Reading the interface of a minibinder against ribosomal protein uS19

The starting design is a helical minibinder of 81 residues that lays its second and third helices against the strands and neighbouring loops of its target, small ribosomal subunit protein uS19 from Koribacter versatilis. Every structure and outcome here is computed, so statements about binding describe the predicted quality of an interface and rest on no experiment.

Target sequence: MRSQKKGPFIDTHVLAKIEDMNNRNEKKVVRTWSRRSTIIPEMVGHTLAVHNGKKFIPVYVTENMVGHKLGEFSFTRQFKGHSVKAATETAAKPAR

Starting design: DEIVNLLRELIERIKRELPPSDSRDYLIAVAREMKIIVIEGGSVQQVEIILNFIVEEEPNSPFTKRHIEIYEKFKEIKESQ

Along binder helix 2, Asp22 forms salt bridges with target Lys54 and Arg77, while Asp25 and Ala29 rest against target Phe75. Binder Tyr26 and Glu33 both contact target Pro58, and they hydrogen bond to the target backbone at Phe56 and Tyr60, respectively. Further along, binder Ile36 and Ile37 meet target Tyr60, and binder Glu40 reaches target Thr62.

On helix 3, binder Gln46 hydrogen bonds to the backbone of target Gly45. Binder Ile49 and Ile50 touch target Lys27 and Thr47, respectively, and binder Phe53 covers target Val29, Ala49 and Pro58. Each trial is made from and compared with the best design so far, called the reference, which begins as the starting design.

Q: What do S21Y, D25W and E33Y do together?

A: They are expected to hurt. In the reference, binder Ser21 lies in a loop without lasting target contact, while Asp25 and Glu33 belong to the interface. With three aromatic rings in their place, the binder has no reliable placement. Crowding is a plausible cause, but no single mutation can be blamed, and none is kept.

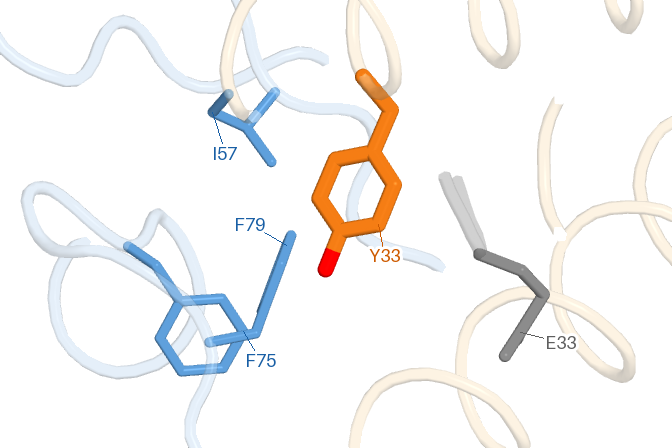
E33Y near target Ile57, Phe75 and Phe79, with the old binder laid onto the new pose, the old side chain gray, the new one orange and target residues blue. In every panel, a dashed line is a polar contact in that particular model; only those that persist from model to model count as bonds in the text.

Q: How about Y26K, V30Y and F53I?

A: This set is also expected to hurt, and the reference stands. It removes the two binder rings that contact target Pro58 and adds one at Val30, which only grazes that proline. The resulting pose is uncertain. Lost aromatic packing may be the cost, although the added tyrosine could also interfere.

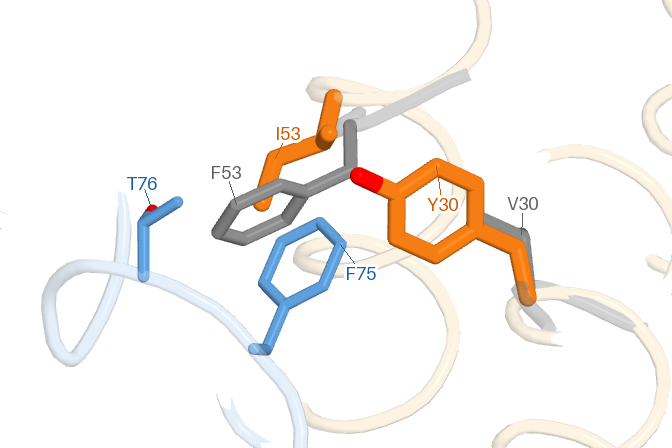
F53I and V30Y with target Phe75 and Thr76, the old binder overlaid on the new pose.

Q: What follows from I36L?

A: It is expected to make little difference and is not kept. Binder Leu36 still lies against target Tyr60 and also reaches Thr62. Elsewhere contacts come and go, with binder Tyr26 losing its backbone hydrogen bond but meeting target Phe75. The position appears to accept either hydrophobic shape.

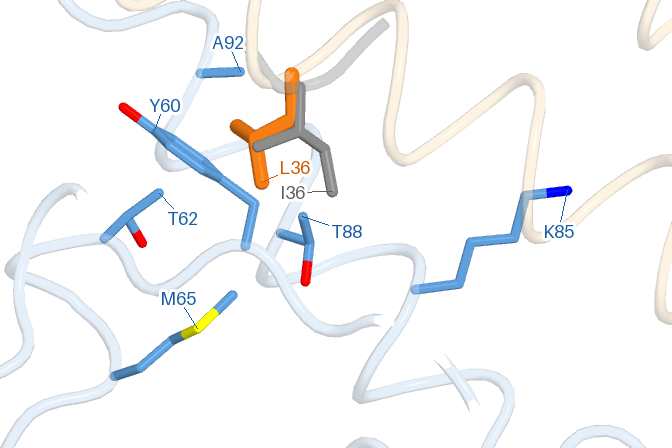
I36L among target Tyr60, Thr62, Met65 and Thr88.

Q: What if I36D, Q46Y and I49D are combined?

A: The combination is expected to hurt, so it is set aside. Two binder isoleucines, which touched target Tyr60 and Lys27, become short acids, and the glutamine bonded to target Gly45 becomes a bulky ring. No dependable pose emerges. Burying charge is generally costly, but this trial cannot separate that from the change at position 46.

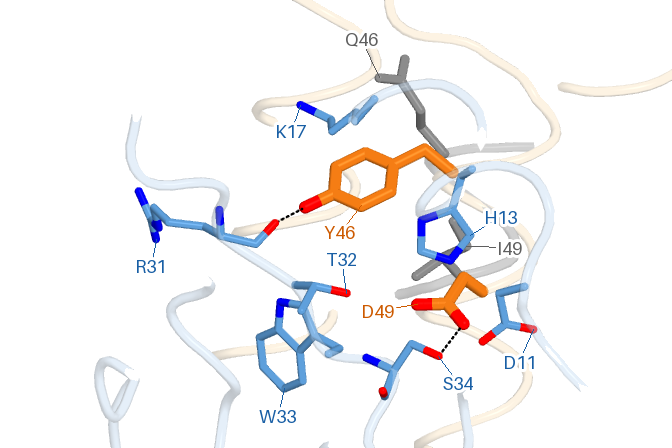
I49D and Q46Y with target residues including His13, Arg31 and Trp33, the old binder overlaid on the new pose.

Q: And D22E, I36A and I49Y?

A: The expected effect is about neutral, leaving the reference unchanged. Binder Glu22 keeps the salt bridge to target Lys54 but not to Arg77, and binder Ala36 only brushes target Tyr60. Binder Tyr49 spreads from target Lys27 onto Lys28 and Val29. The pose also shifts, trading contacts with target Phe75 for others with Gln78, so gains and losses may cancel.

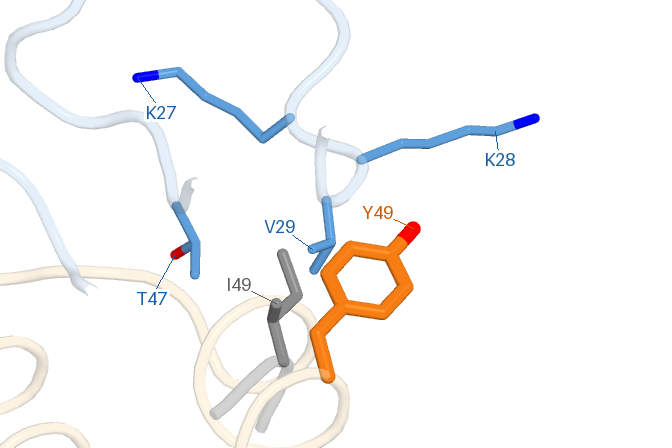
I49Y beside target Lys27, Lys28, Val29 and Thr47.

Q: How does I50L fare?

A: It is expected to hurt slightly and is dropped. Binder Ile50 sits against target Thr47, on a strand. Leucine has the same size with different branching and may fit less well, but its placement is too uncertain for contacts to explain the result.

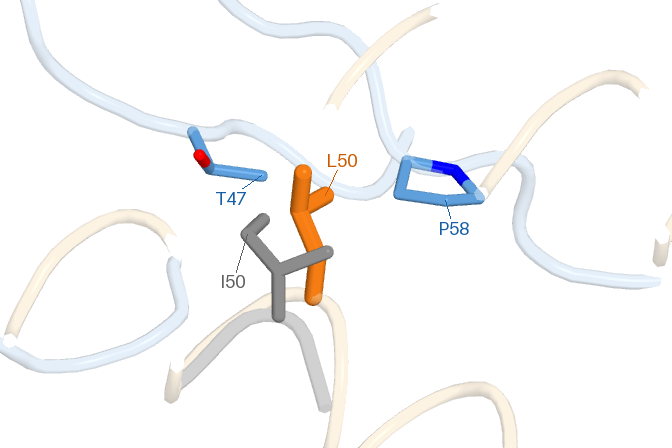
I50L with target Thr47 and Pro58.

Q: What does I36E do?

A: Glutamate here is expected to hurt, so binder Ile36 stays. The isoleucine leans on target Tyr60, whereas the variant cannot be placed with confidence. Leucine is tolerated, as is alanine in a combination, while both variants with an acid here fare worse. This suggests that negative charge matters more at this spot than size.

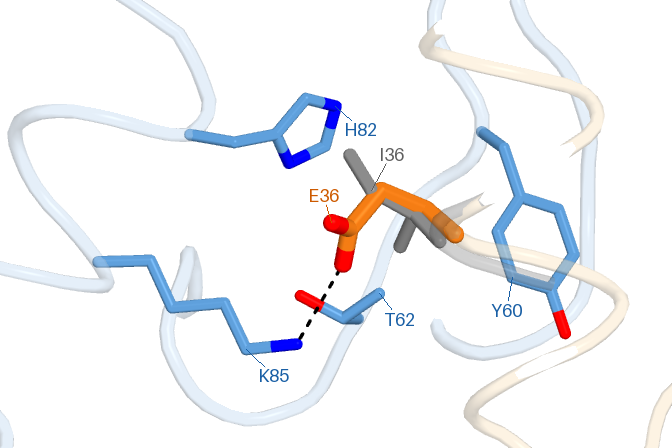
I36E near target Tyr60, Thr62, His82 and Lys85.

Q: Where does D22Q leave the design?

A: About level, with neither help nor harm expected, and it is not carried forward. Neutral glutamine cannot form the salt bridges of binder Asp22 with target Lys54 and Arg77. They may therefore contribute little, though the variant's doubtful pose limits that inference.

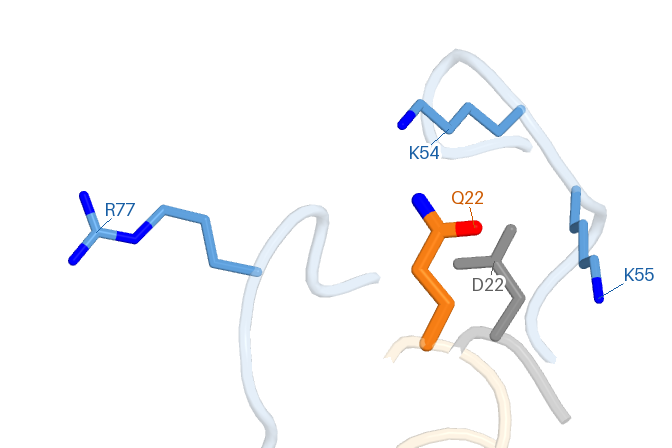
D22Q with target Lys54, Lys55 and Arg77.

Q: What comes of A29T?

A: It is expected to help greatly, and this variant becomes the reference. Binder Ala29 rested on target Phe75, while Thr29 lightly touches target Ile57 and Pro58. Elsewhere, binder Arg32 gains a salt bridge with target Glu89, and binder Asp25 leaves target Phe75. Threonine's added methyl and hydroxyl may help seat the helix, but these modest contacts do not explain so large an effect.

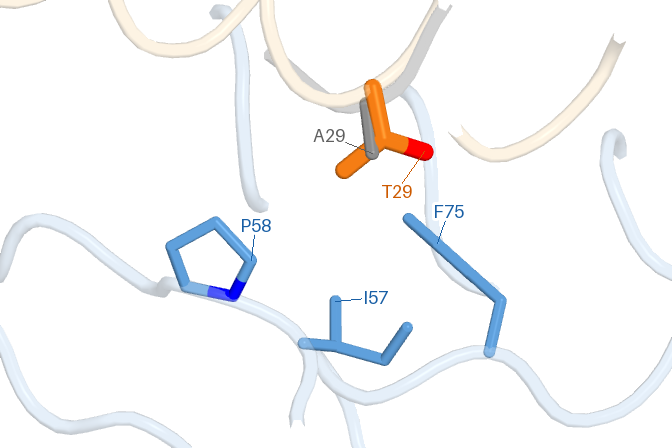
A29T beside target Ile57, Pro58 and Phe75.

Q: With binder Thr29 in place, what is the effect of I37A?

A: This mutation is expected to help, and it joins the reference. Binder Ala37 still contacts target Tyr60, as isoleucine did. Binder Ile50 now meets that ring instead of target Pro58, and binder Glu57 gains a salt bridge with target Lys55. The smaller side chain may leave room for the tyrosine to settle against both helices.

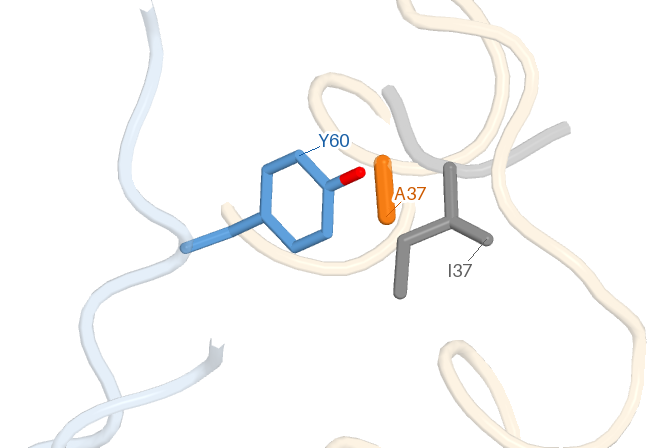
I37A next to target Tyr60.

Q: How do N5W, K35E and I50Y compare with that reference?

A: Together they are expected to hurt badly, and none is retained. Binder position 5 has no lasting target contact either way. Reversing the charge of binder Lys35 removes its salt bridge with target Glu89. Binder Tyr50 gives up target Tyr60 for Thr47 and Pro58, hydrogen bonding to the threonine. The pose shifts, and binder Thr29 loses a hydrogen bond to target Gln78 that it makes in the reference. The charge reversal, the larger ring or both could be responsible.

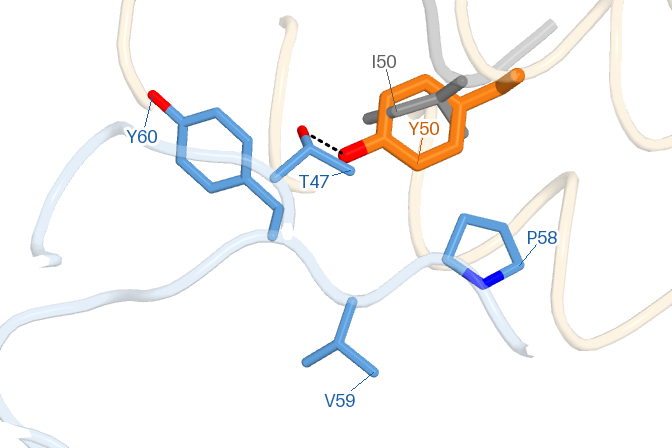
I50Y with target Thr47, Pro58, Val59 and Tyr60.

Q: What about E33Q?

A: Little change is expected, and the reference holds. Binder Gln33 keeps the contact with target Pro58 and the hydrogen bond to the Tyr60 backbone, and adds Val59. It loses the salt bridge that Glu33 makes with target Lys85 in the reference. The charge thus seems dispensable when the hydrogen bond survives.

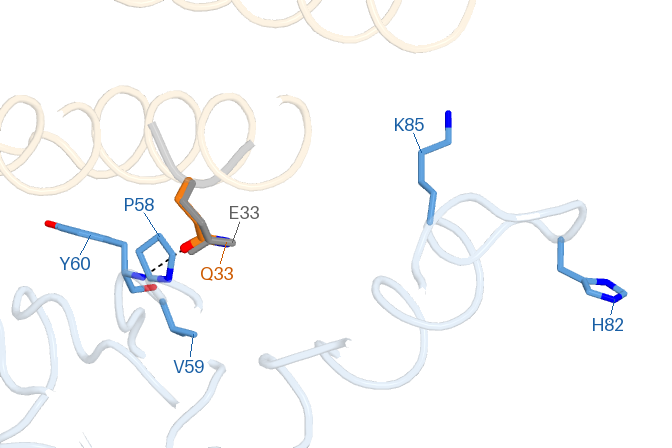
E33Q among target Pro58, Val59, Tyr60 and Lys85.

Q: What happens with E33Q, E40A and Q46D together?

A: The trio is expected to help, and all three enter the reference. Binder Gln33 behaves as before. Binder Ala40 barely reaches target Tyr60 and Thr62, where glutamate lay against both and against Thr88. Binder Asp46 gives up glutamine's hydrogen bond to target Gly45, forms a salt bridge with target Lys27 and touches Tyr60. Binder Ile36 also gains target Ala91. The new charge pair is an appealing explanation, though this trial does not isolate it.

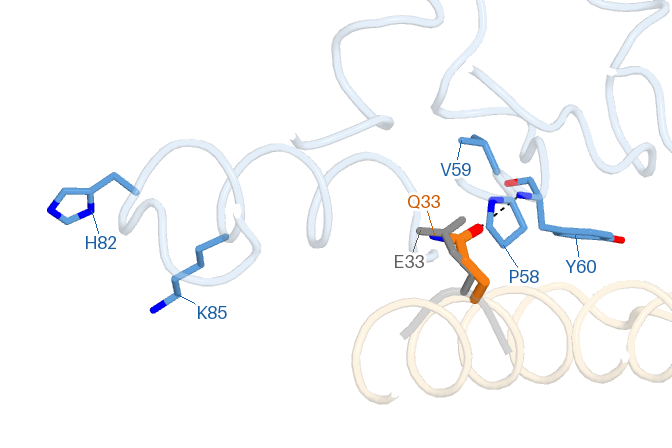
E33Q, one of the three mutations, with target Pro58, Val59, Tyr60 and His82.

Q: What does A40E, which restores the glutamate, do?

A: It is expected to leave things much the same, so binder Ala40 stays. Glutamate regains fuller contact with target Tyr60 and Thr62, while binder Ile36 loses target Ala91. Since position 40 matters little here and E33Q alone is neutral, Q46D is the likeliest source of the preceding gain, although it is never tested alone.

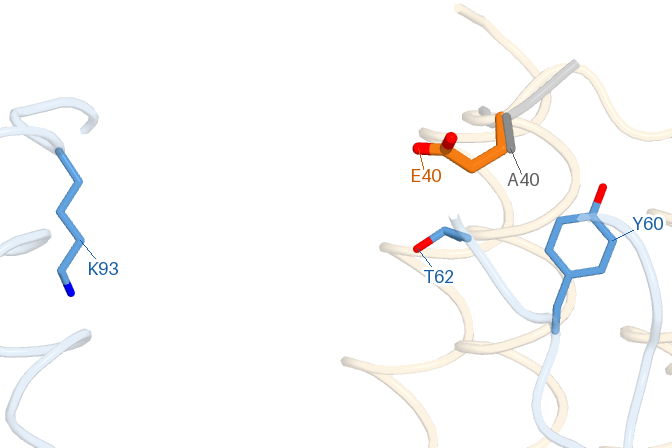
A40E near target Tyr60, Thr62 and Lys93.

The best design overall carries A29T, E33Q, I37A, E40A and Q46D. Its predicted interface is confident and ranks far above that of the start.

Final design: DEIVNLLRELIERIKRELPPSDSRDYLITVARQMKIAVIAGGSVQDVEIILNFIVEEEPNSPFTKRHIEIYEKFKEIKESQ

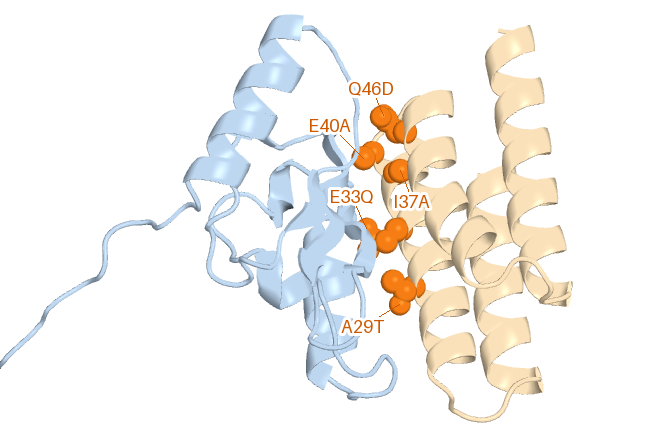
The whole final complex, with the target pale blue, the binder pale orange and side chains that differ from the start as orange spheres.

Against this target, the predictions favor two helices covering the strand surface around target Pro58 and Tyr60. Aromatic binder residues Tyr26 and Phe53 flank the proline, although their importance is tested only in combination. Binder position 33 suits glutamine or glutamate, either of which hydrogen bonds to the target backbone. The clearest single preferences are threonine at binder position 29, which bonds to target Gln78 in the final model, and a small alanine at 37, which shares target Tyr60 with binder Ile50.

Around this centre, the favored design pairs binder Asp46, Glu57 and Asp22 with target Lys27, Lys55 and Lys54, respectively, though binder positions 22 and 40 tolerate change. The predictions argue against an acid at binder position 36 and, mildly, against leucine at 50. With less certainty, because those mutations come in groups, they also discourage crowding helix 2 with new aromatic rings, reversing the charge at 35 or placing tyrosine at 50.